Engineer: A lone tyrosine sits among many acidic side chains at this site on our target, a DUF2283 domain-containing protein from the Bacteroidota/Chlorobiota group.

The target reads: MKFNYDKETDALYINFIDEPGVDSFEMAPDYIVDVDATGRVLGLEVLNVKKKFNFDSIIFNSLPVKDVQFVGQPI

The starting minibinder reads: GPEEAEVEILDASGLASGRPILLVRINGEPPRKMTQLRLKIFVKNRKVKNADAILALIRDLKRAAAEGKDVKAVVEKFRASQ

A model of the two together, with the target as the first chain:
């Protein structure tokens, strides 16, 4: 699972599945989903992120991940 | 890995309404919708022939939408220049 923040648009993309999508739609204000042909959700784009969320910390509670990586340029 | 991908932005009218959903074509395949940021991520993570031009177009489209300018005209001008 990958998180990508775009400073220029203040948008966060959460990539659940790294596969081609066929459609995108607004499921709620500022929440856009990408789906494949079977309707499976591949990713979520959240707009106006700084007004919605506090990015000072992320708390993982019982998350079954083996590794966490911070890659690319600092945001 | 794959050869250089070709990307076209066919419609970006959603930007004018605050919905960053683009209609795109990749490698001549049937057009598909994707979010603006998803496309930006795709272009940055793949070999794309006109990557810098597509990223600049996305920036120009966002500016046009923010200024209330004709987003469709920006897309059409870019496609005519390819």

What kind of evidence do we have?

Analyst: Every structure and binding verdict here is computed, and none is backed by experiment.

Engineer: Take the binder changes p.Met34Asp and p.Leu37His, in its third strand and first helix.

Analyst: The starting design has no reliable pose, so neither old residue has known partners. The mutant is about as likely to bind, by the model. Its placement is also uncertain, and the start remains the current lead.

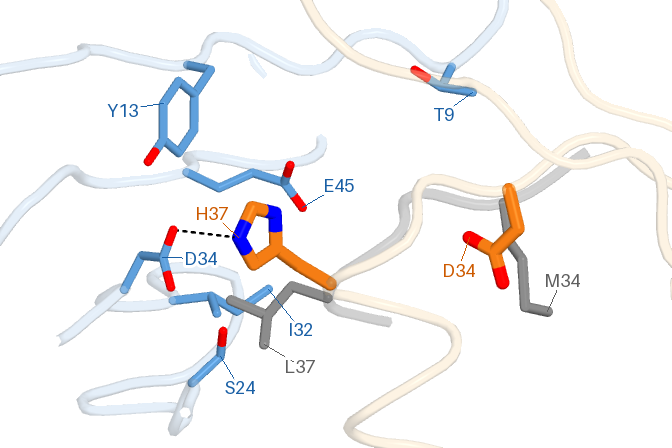
Changes p.Met34Asp and p.Leu37His near target Tyr13, Ser24 and Glu45, with the old binder overlaid on the new pose, old side chains gray, new ones orange and target residues blue. Throughout, dashed lines are the polar contacts of just the one model drawn; the text goes by what most predictions agree on, which may be fewer bonds.

Engineer: What about p.Lys33Leu, on that strand, with p.Leu37Val?

Analyst: Again there are no dependable starting contacts. The calculation disfavors the pair, and without a settled pose the contacts offer no explanation.

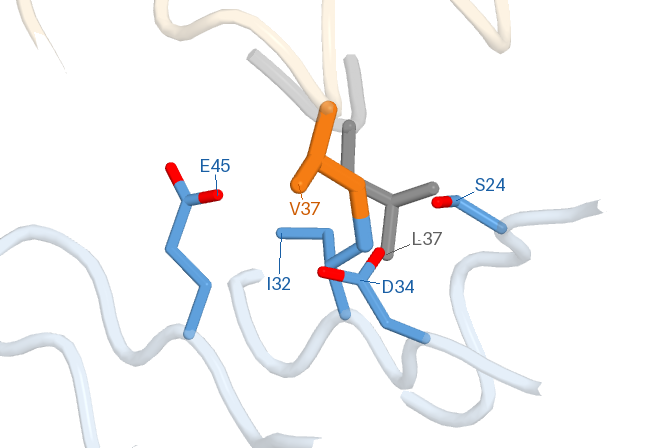
Change p.Leu37Val near target Ile32, Asp34 and Glu45, with the old binder overlaid on the new pose.

Engineer: And p.Lys33Gln with p.Arg38His, in the first helix?

Analyst: Neither original has assignable partners. This mutant is less likely to bind, by the model, and remains unplaced. Losing positive charge against an acidic target might contribute.

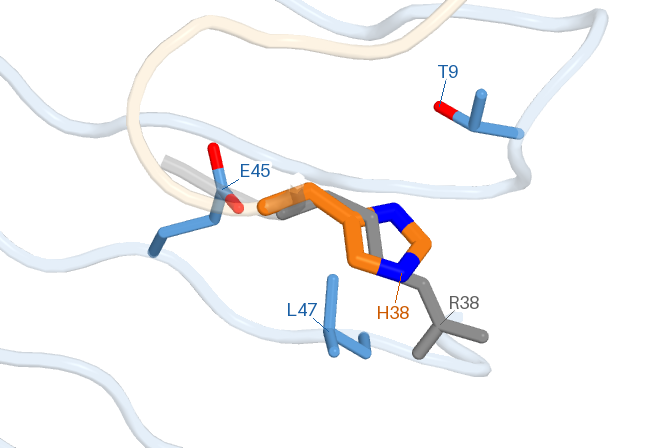
Change p.Arg38His near target Thr9, Glu45 and Leu47, with the old binder overlaid on the new pose.

Engineer: How does p.Lys33Arg fare alone?

Analyst: The lysine has no established contacts. Its replacement is strongly favored by the calculation, giving a new current lead. A clear pose appears: binder Arg33 forms a salt bridge with target Asp23 and pairs backbone to backbone with target Ser24. Arginine's broad guanidinium group probably helps hold the binder strand against the target's.

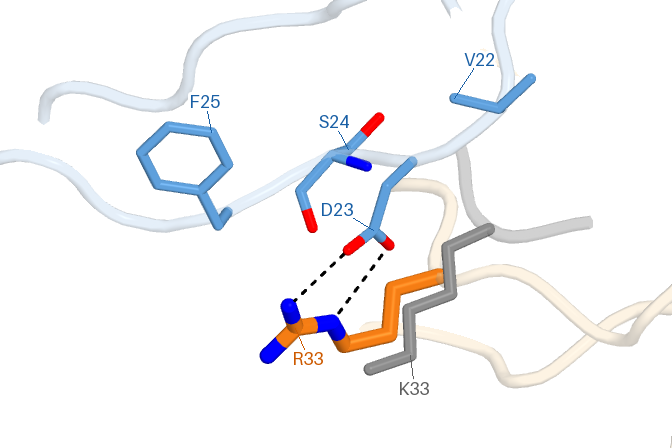
Change p.Lys33Arg beside target Asp23, Ser24 and Phe25.

Engineer: Suppose we combine p.Arg32Glu and p.Leu37Ile.

Analyst: Binder Arg32 lies along target Gly21, Val22 and Asp23, hydrogen-bonding to Ser24 and the Gly21 backbone. Binder Leu37 nestles against target Asp6, Ala11, Tyr13 and Glu45. By the model, the mutant is far less likely to bind. The defined pose disappears. Glutamate near target Asp23 could be repelled, but either change may be responsible.

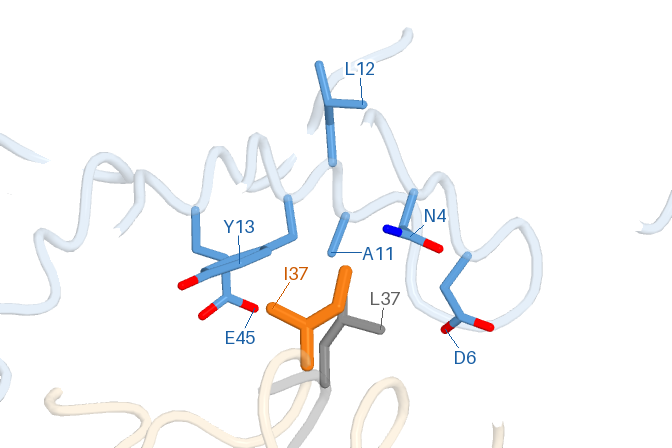
Change p.Leu37Ile among target Asp6, Ala11, Tyr13 and Glu45.

Engineer: What happens with p.Thr35Ser and p.Lys40Gly?

Analyst: Binder Thr35, in the loop before the first helix, rests on target Ile32 and Glu45 and hydrogen-bonds to the latter. Binder Lys40 only grazes target Asp6. The calculation heavily disfavors this pair. Serine keeps the hydrogen bond but loses the packing, and glycine has no lasting contact. The missing methyl group may matter, as may glycine's tendency to loosen a helix.

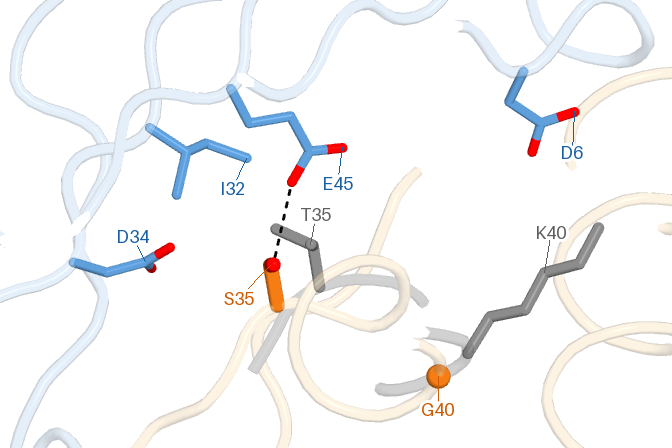
Changes p.Thr35Ser and p.Lys40Gly near target Asp6, Ile32 and Glu45.

Engineer: How about p.Leu37Ser with p.Arg46Ser?

Analyst: Binder Leu37 covers the patch around target Tyr13, while Arg46, in a binder loop, brushes target Asp18. Binding becomes less likely, by the model. The pose shifts, and binder Ser37 touches target Tyr13 and hydrogen-bonds to Glu45, giving up Asp6 and Ala11. Binder Ser46 has no steady partner. A small polar group plausibly cannot replace leucine's packing, though the changes aren't separated.

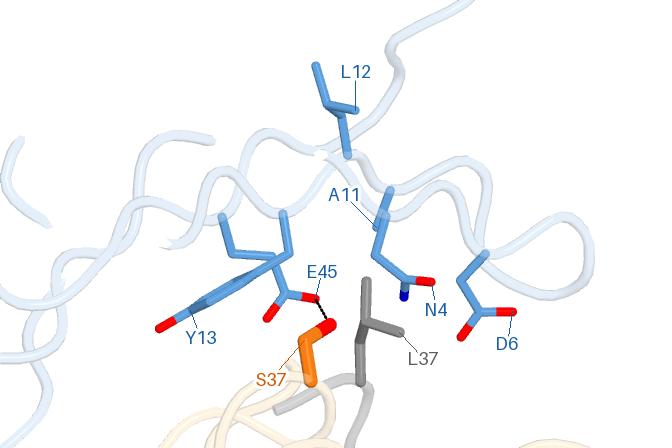
Change p.Leu37Ser among target Ala11, Tyr13 and Glu45.

Engineer: Consider p.Arg19Lys and p.Arg32Lys, which both preserve charge.

Analyst: Arg19, on the binder's second strand, contacts target Thr9, Leu47 and Asn48, and binder Arg32 spans target Gly21 through Ser24. The mutant is disfavored by the calculation. Binder Lys19 trades the old partners for a salt bridge with target Glu26. Binder Lys32 keeps target Gly21 and Val22 but loses Asp23 and Ser24. This suggests that arginine's shape and extra hydrogen-bond donors matter at one or both positions.

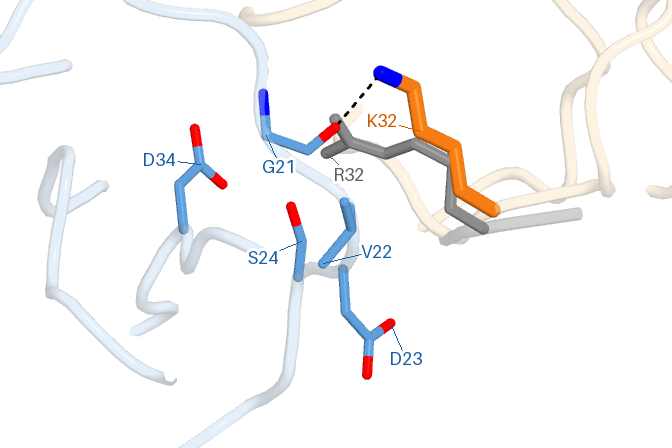
Change p.Arg32Lys beside target Gly21, Val22, Asp23 and Ser24.

Engineer: What do p.Lys44Gln and p.Lys62Asn do?

Analyst: Lys44, in the binder's first helix, has no regular partner. Lys62, in its second, forms salt bridges with target Asp6 and Glu8 and leans on Thr9. This mutant is more likely to bind, by the model, and becomes the current lead. Binder Gln44 stays free and Asn62 merely skims target Thr9. Elsewhere, binder Arg19 reaches target Glu26, and binder Pro20 meets target Ile32 and Leu47. That rearrangement may help, but the contacts don't clearly explain the gain.

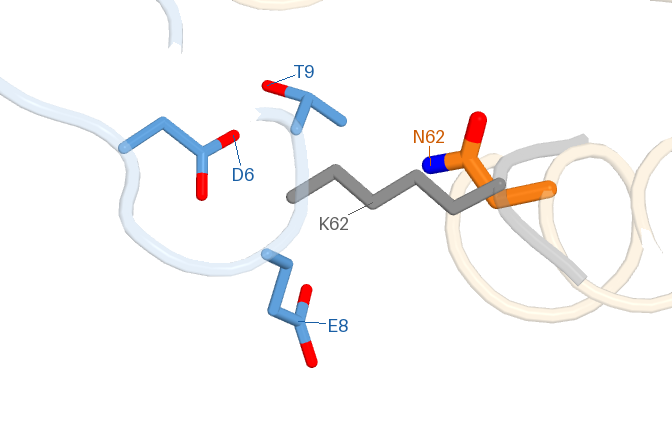
Change p.Lys62Asn near target Asp6, Glu8 and Thr9.

Engineer: And p.Gly14Leu together with p.Met34Ile?

Analyst: Gly14, on the binder's first strand, makes no consistent contact, and binder Met34 lightly touches target Pro20 and Ser24. The calculation favors the pair, so both carry into the current lead. The new side chains contribute little directly. However, binder Leu15 now settles on target Glu26 and Ile32, and binder Ala16's backbone hydrogen-bonds to that glutamate, replacing the recent Arg19 and Pro20 contacts. Both new residues suit strands, so the benefit may come from shaping the binder's sheet.

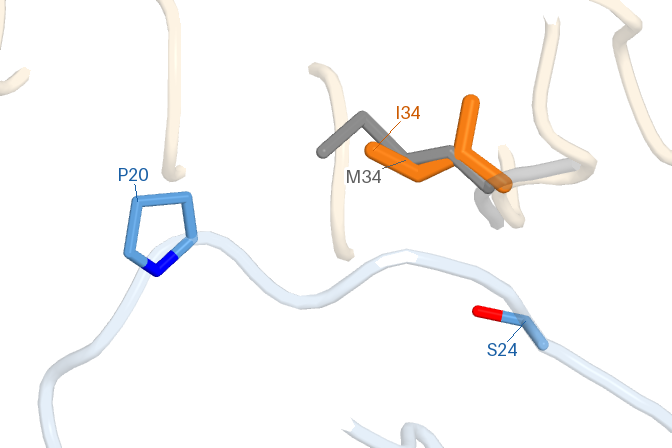
Change p.Met34Ile near target Pro20 and Ser24.

Engineer: Where do p.Gln44Tyr and p.Asn62His leave us?

Analyst: Binder Gln44 is unengaged, and Asn62 just reaches target Thr9. The calculation has no real preference, so the current lead stands. Binder Tyr44 meets target Ile75 and binder His62 rests on target Thr9, contacts that seem too peripheral to matter.

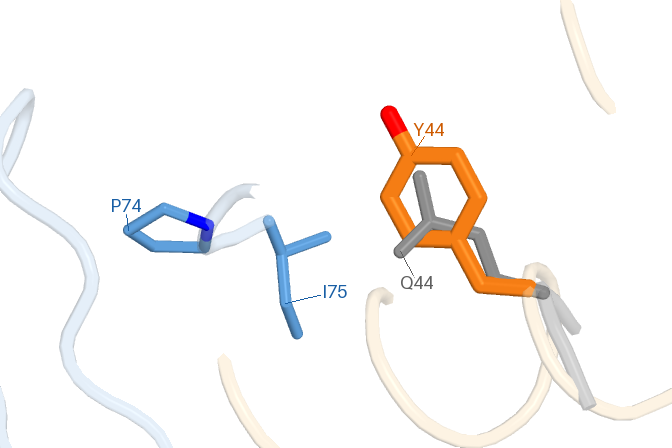
Change p.Gln44Tyr near target Pro74 and Ile75.

Engineer: What about p.Gln44Leu by itself?

Analyst: Starting from the same unpartnered glutamine, the likelihood of binding is essentially unchanged, by the model. Leucine also reaches target Ile75, near the chain's end, where covering a possibly mobile residue appears to earn little. We keep glutamine.

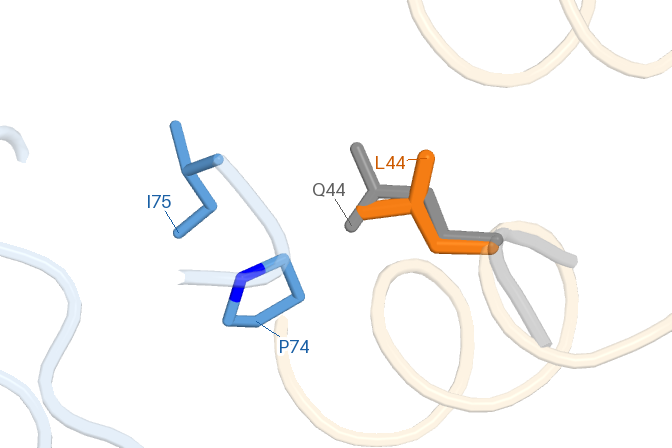
Change p.Gln44Leu near target Pro74 and Ile75.

Engineer: Suppose we restore the originals with p.Arg33Lys and p.Ile34Met.

Analyst: Binder Arg33 holds target Asp23 and Ser24, while binder Ile34 is only just in reach of that serine. The double reversion is disfavored by the calculation. Lysine preserves the backbone pairing but loses the salt bridge to target Asp23, and binder Arg32 loses its own to target Asp34. That fits the earlier preference for arginine, although methionine may share the cost.

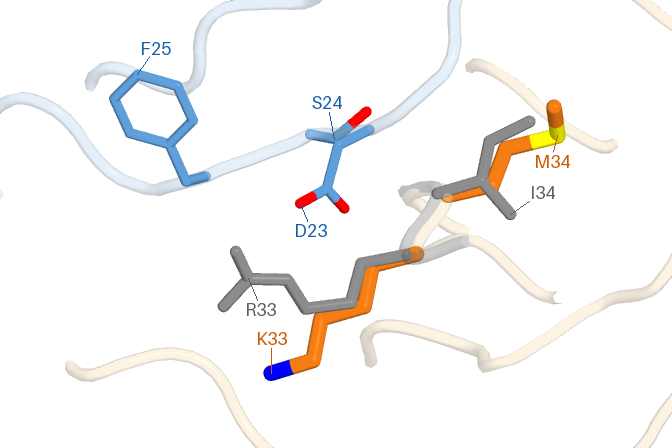
Changes p.Arg33Lys and p.Ile34Met beside target Asp23, Ser24 and Phe25.

Engineer: How do p.Leu15Glu and p.Arg33Gln compare?

Analyst: Binder Leu15 lies against target Glu26 and Ile32, and binder Arg33 grips target Asp23 and Ser24. The model makes this mutant much less likely to bind. Binder Glu15 retains only target Ile32, and binder Gln33 only the backbone pairing with target Ser24. Placing an acid near target Glu26 and removing the partner of Asp23 could both hurt.

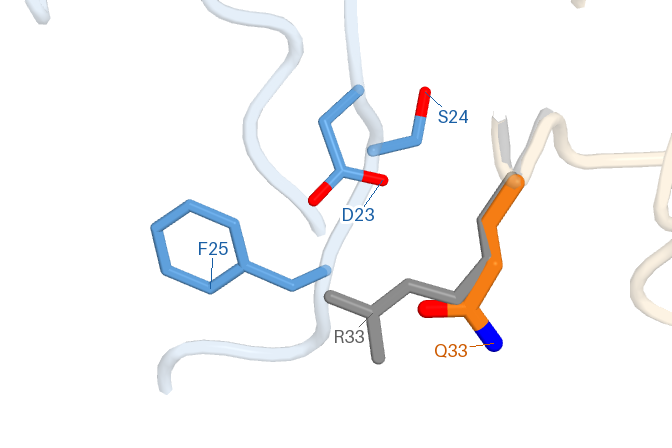
Change p.Arg33Gln beside target Asp23, Ser24 and Phe25.

Engineer: Take p.Gln36Arg with p.Arg38Tyr, both in the first helix.

Analyst: Binder Gln36 hydrogen-bonds to target Thr9. Binder Arg38 lies on target Tyr13, hydrogen-bonds to it and to the Glu19 backbone, and forms a salt bridge with Asp34. The pair is sharply disfavored by the calculation. Binder Arg36 finds no stable partner, and Tyr38 keeps only the packing on target Tyr13. The lost polar network is a likely cause, and a positive charge added nearby doesn't compensate.

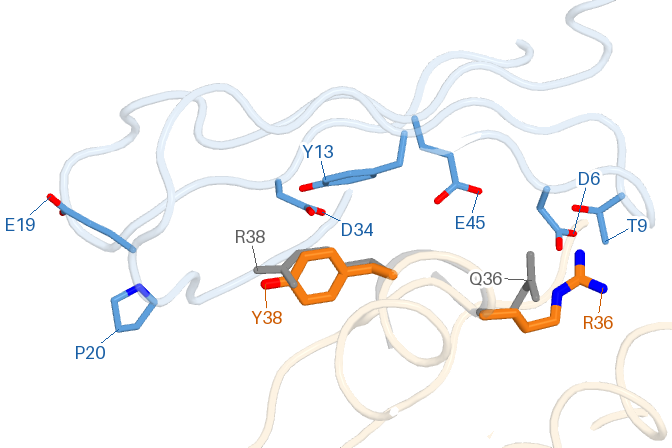
Changes p.Gln36Arg and p.Arg38Tyr near target Thr9, Tyr13, Glu19 and Asp34.

Engineer: What does p.Leu37Ile do alone?

Analyst: In the current lead, binder Leu37 fits against target Asp6, Ala11, Leu12, Tyr13 and Glu45. With isoleucine, binding is far less likely, by the model. It gains target Asn4 but loses Ala11 and Leu12, and binder Gln36 lets go of target Thr9. Branching next to the backbone probably fits this patch and the helix poorly, which is consistent with the earlier valine and isoleucine mutants.

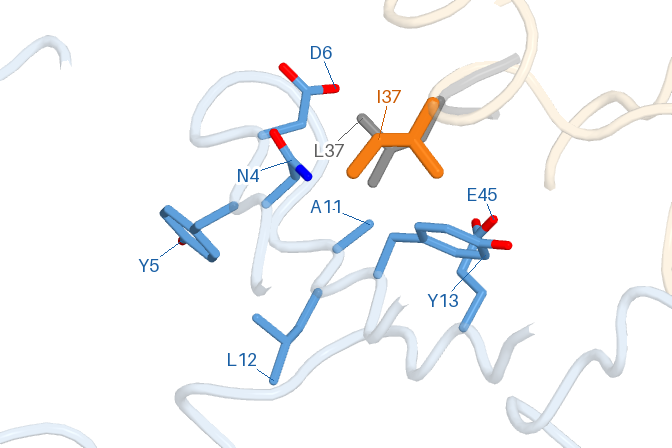
Change p.Leu37Ile among target Asn4, Ala11, Leu12 and Tyr13.

Engineer: And p.Ser17His with p.Arg32Tyr?

Analyst: Ser17, in a binder loop, brushes target Glu26, Asp30 and Leu47. Binder Arg32 runs along target Val22 and Asp23, hydrogen-bonds to Ser24 and the Pro20 and Gly21 backbones, and pairs with Asp34. The calculation strongly disfavors this mutant. Binder His17 touches target Pro29, while binder Tyr32 lies on target Gly21 and Val22 without the polar bonds. Losing those probably matters, though no mutant changes position 32 alone.

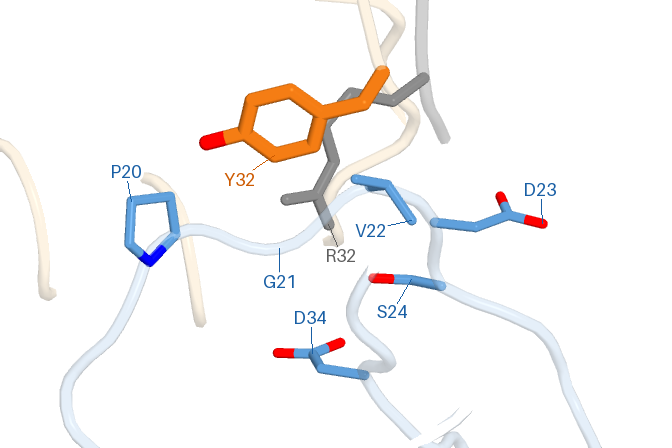
Change p.Arg32Tyr near target Gly21, Val22, Ser24 and Asp34.

Engineer: Which design comes out best overall?

Analyst: The one carrying p.Gly14Leu, p.Lys33Arg, p.Met34Ile, p.Lys44Gln and p.Lys62Asn. It has a confidently predicted interface and is far more likely to bind than the start, by the model.

Its sequence is: GPEEAEVEILDASLLASGRPILLVRINGEPPRRITQLRLKIFVQNRKVKNADAILALIRDLNRAAAEGKDVKAVVEKFRASQ

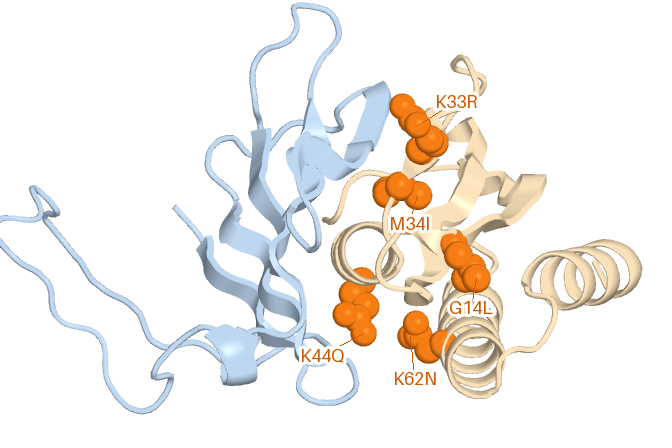
The whole final complex, with the target pale blue, the binder pale orange and side chains that differ from the start as orange spheres.

Engineer: So what does this target want from a binder?

Analyst: The predictions favor a strand paired with target Ser24, carrying arginine at binder position 33 to engage target Asp23. They also favor leucine at 37, fitted against target Ala11, Leu12 and Tyr13. Single changes support both choices.

Paired changes suggest keeping binder Arg32 and Arg38 for target Asp34 and nearby backbone, Thr35 for target Ile32 and Glu45, and Leu15 for target Glu26 and Ile32. Binder Arg19 and Gln36 add hydrogen bonds around target Thr9, Lys40 pairs with target Asp6, and Ile41 rests on target Asn4 and Tyr13.

The predictions argue against acids facing the target's acids, isoleucine or small residues at binder 37, and lysine or tyrosine replacing the central arginines. Extra hydrophobic contact at binder 44 brings no computed benefit.